# Tuning a minibinder against a Uma2 family endonuclease

The target is a Uma2 family endonuclease from Chryseosolibacter indicus.

Target sequence: MNLSIEIGGFLKRTKKGTLLAAPCDVYLDEHSNVVQPDLVVVLQENHSMVKDYIKGTPDLIIEILSPGSYHYDTGKKKELYERFGVKEYWLIDPATQEATGFELKGKYIEIGRFNGKISSKLLSKEFSFES

Starting minibinder: MKELERTKRIVRELMRKNGQPEENIRLLNAVLDRLVREGLTSVSVEVIGPASLFFSFKKGERESFQELNVGLSREDVARRIRRMLRYLLRWIRA

Backbone model:
């Protein structure tokens, strides 16, 4: 998966934030809503949530789909991220290399569907992941 | 509670499939029993990946979601199970 390298390099070069990859526990609240997203981005201004784990709402989450996870990534997990205020959410299908993005504008609104890349509004940057 | 027995069966099957020792399976089942005794009104789980469990816990109208990766090392899984107990006990009693 090239995406962590592309996003991680960009964030390090620009000092805009931090990329974390699984296994990474994210405690969305004090009440134990705990998820383990595949990739998360925390912007530099929100860096205080980054410890040995993440305590708070990441700014951007990427989930890589699997046969068992599709229903949850498009349903309950998406609803949870929307409720807690994750500004941008990407779903990547590794079988088709399709990426679907959502940005939070009161609710999730689809950014678009792309092949082999994501087009992040939050980071103002496209990141390729096709090999 | 029928949900609890279904949850334990799913936990056992996936944890065995991922090579977890019976000790960890017993630990998680004991945690689930304890949480129900402490007042949970609902426990459910779904398999959302080859090693991923997604639990939904309810106490009345309150709901908590916990994702657990059982493909990690036996020590890491045990640590997460024990952490789940501590956090959910505080949540139940809050």
């Amino acid at each position: 998966m090239n995406l962590s390298i592309e996003i991680g390099g960009f964030l390090k070069r620009t000092k805009k934030g931090t990329l974390l990859a699984a296994p990474c526990d994210v405690y969305l609240d004090e009440h134990s809503n705990v998820v383990q997203p595949d990739l998360v981005v925390v912007l530099q201004e929100n860096h205080s949530m980054v410890k040995d784990y993440i305590k708070g709402t990441p700014d951007l989450i990427i989930e890589i789909l699997s046969p068992g996870s599709y229903h949850y990534d498009t349903g309950k997990k998406k609803e949870l991220y929307e409720r807690f205020g994750v500004k941008e959410y990407w779903l990547i299908d590794p079988a088709t290399q399709e990426a679907t993005g959502f940005e939070l504008k009161g609710k999730y609104i689809e950014i678009g569907r792309f092949n082999g890349k994501i087009s992040s509004k939050l980071l103002s940057k496209e990141f390729s992941f096709e090999s | 509670m029928k949900e609890l027995e279904r949850t334990k069966r799913i936990v056992r099957e996936l944890m065995r499939k991922n090579g977890q020792p019976e000790e960890n399976i017993r630990l998680l089942n004991a945690v689930l029993d304890r949480l129900v005794r402490e007042g949970l009104t609902s426990v459910s789980v779904e398999v959302i990946g080859p090693a991923s469990l997604f639990f939904s816990f309810k106490k009345g109208e309150r709901e908590s979601f916990q994702e657990l990766n059982v493909g990690l090392s036996r020590e890491d899984v045990a640590r997460r199970i024990r952490r789940m107990l501590r956090y959910l006990l505080r949540w139940i009693r809050a």

Every structure and outcome here is a computed prediction, untested by experiment.

## The third strand

Round 1 tries E67K on the binder's third strand. E67 pairs its backbone with the target's V34, packs against V35 and Q36, hydrogen bonds to the Q36 backbone and forms a salt bridge with K77. Predicted affinity is far lower, and the variant cannot be placed reliably. Lysine probably puts like charges together while removing a hydrogen bond acceptor for the target's K77.

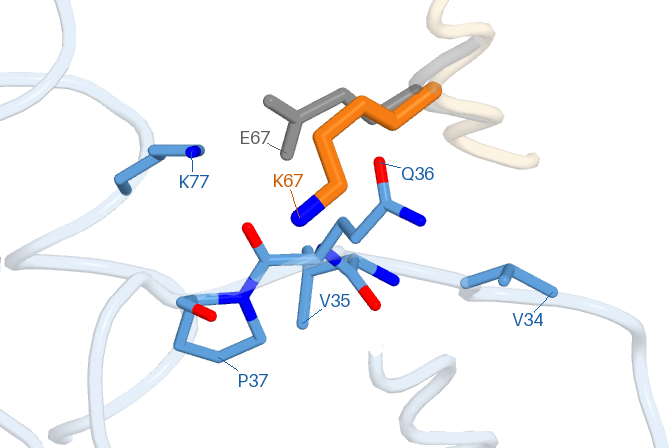
E67K laid onto the earlier design's pose near target V34, V35, Q36 and K77, with the old side chain gray, the new one orange and target residues blue. Each close-up shows one of several predicted models, with close polar atoms joined by dashes; the text counts only contacts that most of the models share.

Round 2 makes E67M, replacing the same partner of the target's K77. The calculation strongly disfavors it, again without a trustworthy pose. Methionine adds no charge, so the likelier trouble is the missing polar tip.

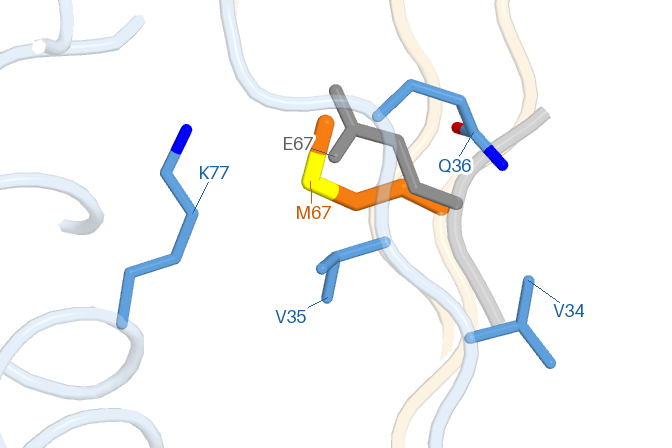
E67M with target V34, V35, Q36 and K77.

## Around the edges of the site

Round 3 tests W91H on the binder's third helix, where tryptophan rests against the target's H31. Predicted affinity hardly moves. Histidine leans on the target's S32 instead, suggesting that a large ring is optional here.

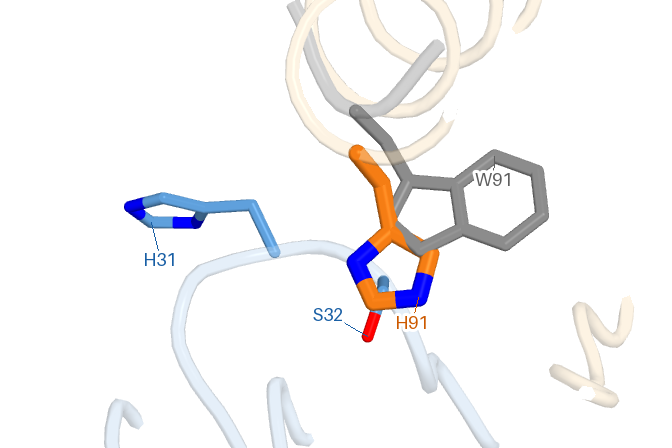
W91H beside target H31 and S32.

In round 4, E46A shortens a first-strand residue lying against the target's Y72. The modelled interface is about as good as before. Alanine still touches Y72, so the acidic group seems to add little.

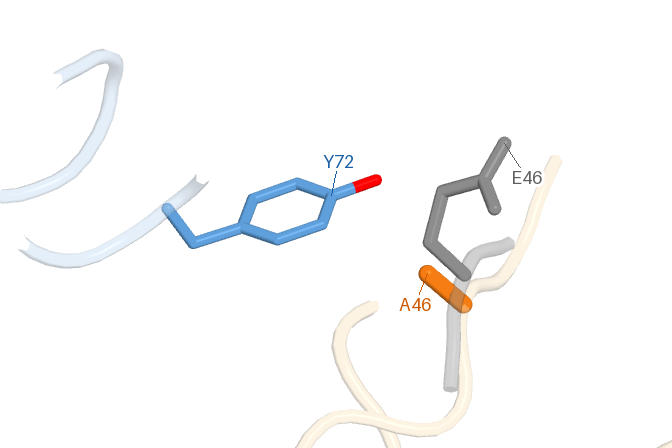
E46A beside target Y72.

Round 5 introduces Q66K on the third strand, where glutamine hydrogen bonds to the backbone of target S32 and packs against V34. The calculation has no real preference. Lysine touches both residues without that hydrogen bond, which appears dispensable.

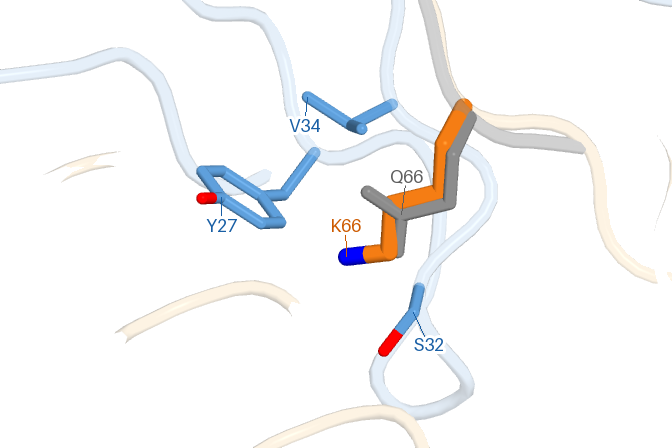
Q66K with target Y27, S32 and V34.

Round 6 brings L72F, at a binder loop residue that contacts the target's P23. Predicted affinity stays level. Phenylalanine also meets P23, and the binder's F54 gains contact with target K76, to no evident benefit. The starting design remains the current lead.

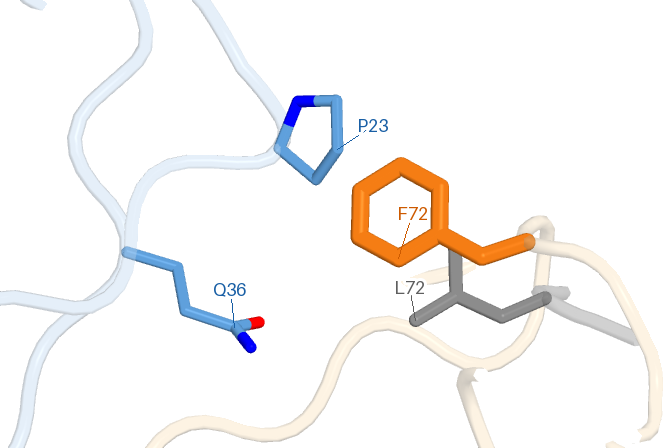
L72F near target P23 and Q36.

## Where the third strand and helix meet the target's loops

Round 7 tries Q66M, again replacing the glutamine that touches target S32 and V34. The modelled interface improves, and this becomes the current lead. Methionine keeps only the V34 contact, but the binder's S64 and F65 gain hydrogen bonds to the backbone of target N33. The binder's R83 also trades its hydrogen bond with target Y27 for packing on Y53. A flexible, nonpolar side chain may suit the valine and let the strand settle closer.

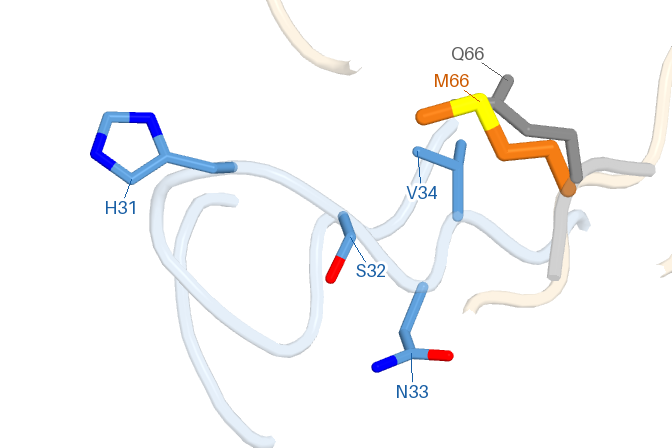
Q66M with target H31, S32, N33 and V34.

Round 8 applies E67M to this new background, where glutamate still contacts target V34, V35, Q36 and K77. Predicted affinity falls sharply, and no dependable pose emerges. The better strand pairing apparently cannot make up for the missing polar group.

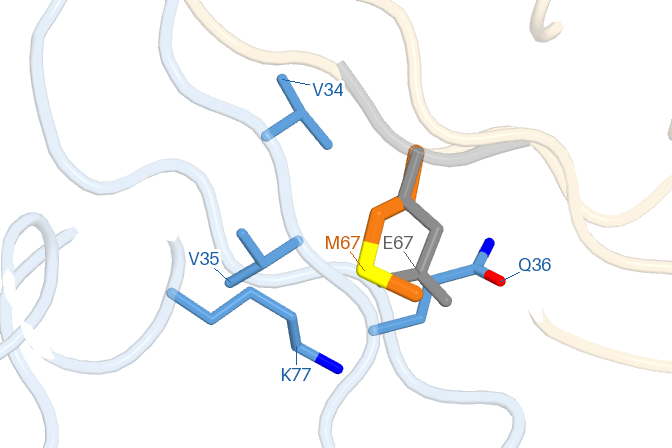
E67M near target V34, V35, Q36 and K77.

Round 9 makes Y87H on the third helix. In the current lead, the tyrosine packs against target Y27, E30 and H31 and hydrogen bonds to Y53. The calculation strongly favors the substitution, which is carried forward. Histidine keeps the Y53 bond and the packing on Y27 and H31, and adds hydrogen bonds to H31 and the E30 backbone, although the binder's W91 loses touch with H31. A compact ring able to both donate and accept hydrogen bonds probably fits this polar loop better.

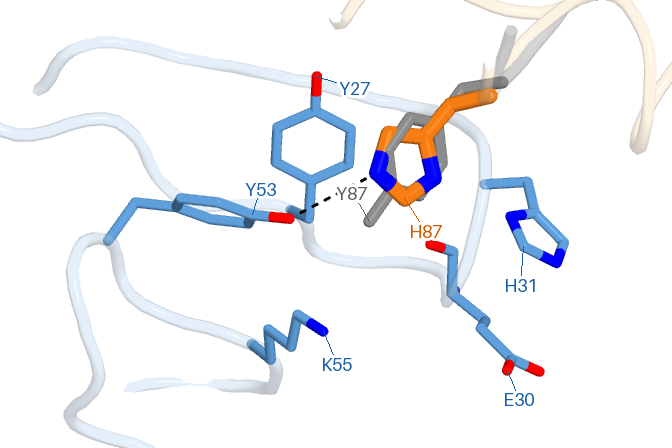
Y87H among target Y27, E30, H31 and Y53.

Round 10 tests R80K, at a helix arginine that packs against the target's D25 and forms a salt bridge with it. Predicted affinity is lower. Lysine keeps the bridge but loses the packing, suggesting that arginine's broad, flat tip matters as well as its charge.

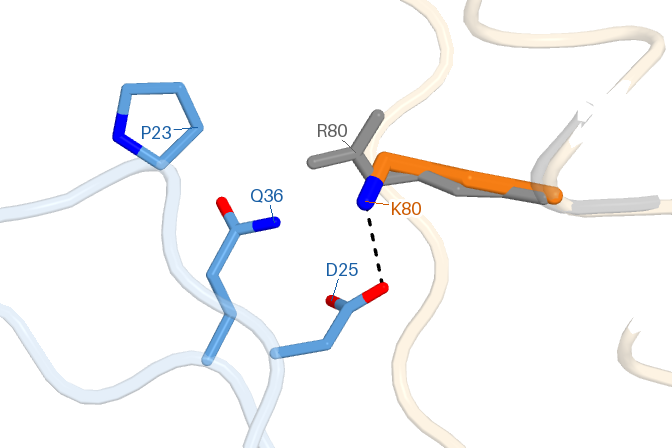
R80K with target P23, D25 and Q36.

Round 11 changes the methionine lying on target V34 with M66I. The modelled interface deteriorates. Isoleucine still reaches V34, but the binder's H87 loses its hydrogen bond to target H31. Being nonpolar seems insufficient here, and the shorter, branched shape may disturb the neighboring fit.

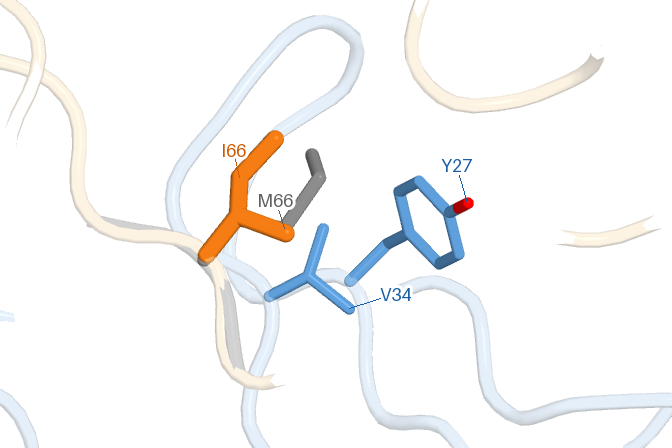
M66I beside target Y27 and V34.

In round 12, M84R replaces a helix residue that only grazes the target's Y27. Predicted affinity is higher, and the current lead now carries Q66M, Y87H and M84R. Arginine forms a salt bridge with target D25 and packs against V34. Elsewhere, the binder's W91 regains target H31, while R83 comes off Y27. The gain likely comes from an underused position now reaching both an acidic and a nonpolar partner.

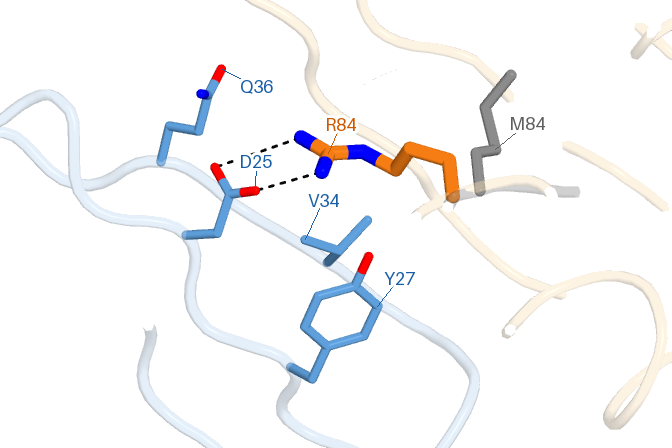
M84R with target D25, Y27, V34 and Q36.

## The flanks of the third strand

Round 13 tries E63L, where glutamate makes only slight contact with target N33. The calculation disfavors it. Leucine just brushes target S32, while the binder's F54 loses contact with target K76 and its H87 loses the hydrogen bond to target H31. The effect may be indirect, since position 63 itself touches so little.

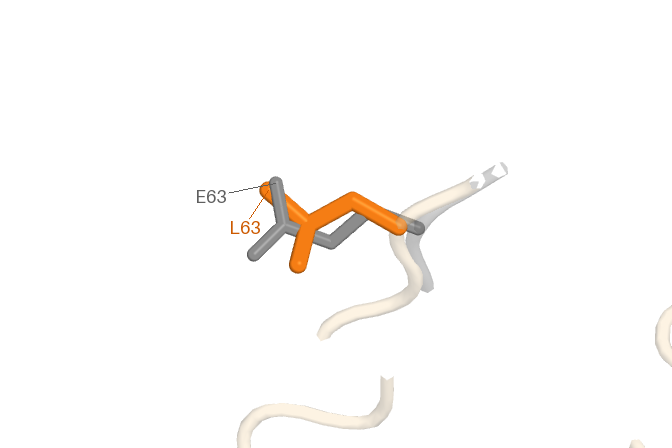
E63L, with no target residue close enough to be drawn.

Round 14 makes L68S, at a residue that skims the target's Q36. Predicted affinity drops. Serine touches Q36 just as lightly, so the contacts offer no explanation, though leucine might help support the binder's own fold.

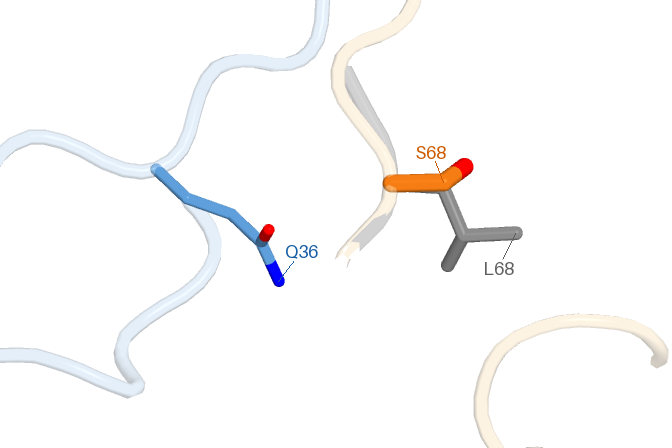
L68S beside target Q36.

## Charged positions on the helix and sheet

Round 15 tests R83H, where arginine forms a salt bridge with target D25 and packs against Y53. The modelled interface holds roughly steady. Histidine gives up the bridge, keeps Y53, and both packs on and hydrogen bonds to target Y27. The binder's H87 loses its bond to target Y53, and W91 slips off target H31. Gains and losses may cancel, with the binder's R80 and R84 still available to D25.

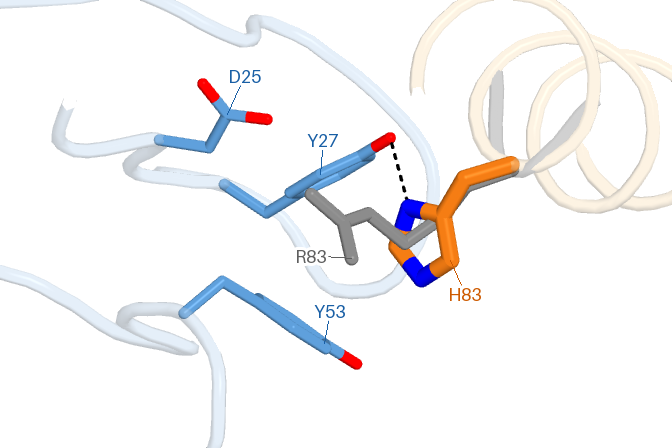
R83H with target D25, Y27 and Y53.

Round 16 introduces E67Q at the glutamate that lies along target V34, V35 and Q36 and bridges to K77. Predicted affinity is essentially unchanged. Glutamine keeps the strand contacts and replaces the salt bridge with a hydrogen bond to K77. Set beside lysine and methionine, this suggests that the position needs a good hydrogen bond acceptor, with or without a negative charge.

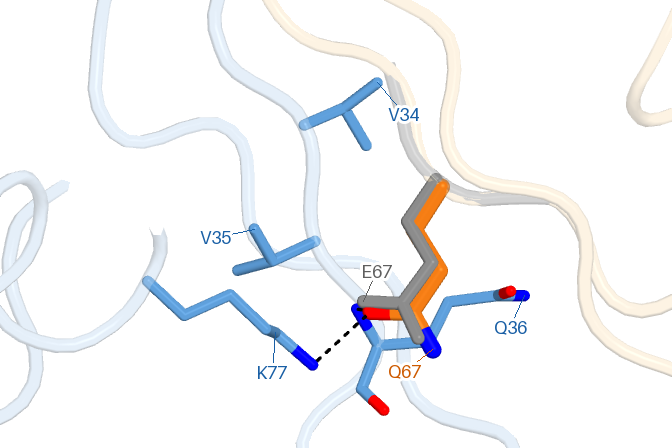
E67Q with target V34, V35, Q36 and K77.

Round 17 reverses the charge of the residue against target Y72 with E46R. The calculation is indifferent. Arginine packs on Y72 as glutamate and alanine do, so this contact appears insensitive to charge and length.

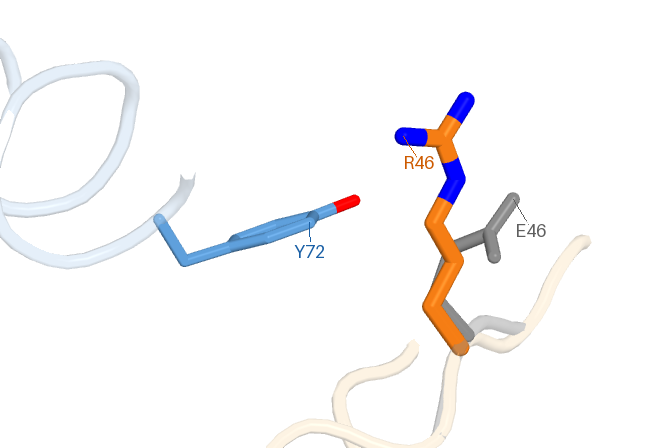
E46R beside target Y72.

## What this target wants from a binder

The best design is the one from round 12, combining Q66M, M84R and Y87H. Its modelled interface is confident, and its predicted affinity is far higher than that of the starting design.

Final minibinder: MKELERTKRIVRELMRKNGQPEENIRLLNAVLDRLVREGLTSVSVEVIGPASLFFSFKKGERESFMELNVGLSREDVARRIRRRLRHLLRWIRA

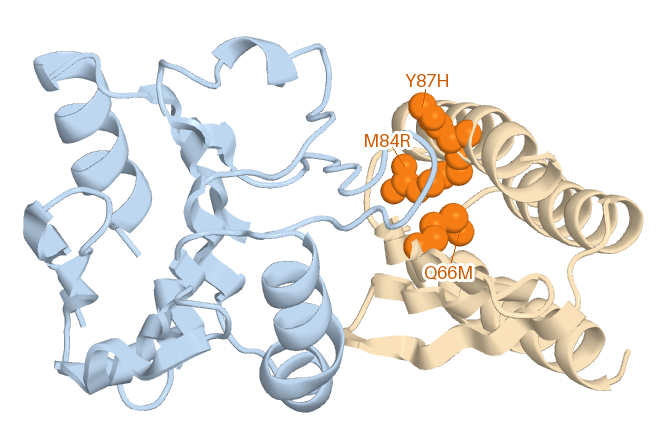
The final complex, with the target pale blue, the binder pale orange and the side chains that differ from the start as orange spheres.

The predictions favor a binder strand, at positions 64 to 69, that hydrogen bonds along the target's N33 to Q36. Binder position 67 calls for glutamate or glutamine facing target K77, while lysine and methionine there are strongly disfavored. At 66, methionine against target V34 does best among the residues tried, and the branched isoleucine falls short of it.

On the binder's helix, the calculation prefers arginines at 80 and 84 beside target D25, and lysine at 80 is a poorer match. The largest predicted gain comes from histidine at 87, hydrogen bonding to target E30, H31 and Y53.

The binder's I48, F54 and F65 cover the target's helical patch of S69, Y72, K76, K77 and L80, though none is varied here. Binder positions 46, 72, 83 and 91 tolerate the replacements tried. Light contact is no guarantee of such freedom, however: the predictions favor keeping the binder's E63 and L68 over leucine and serine, respectively.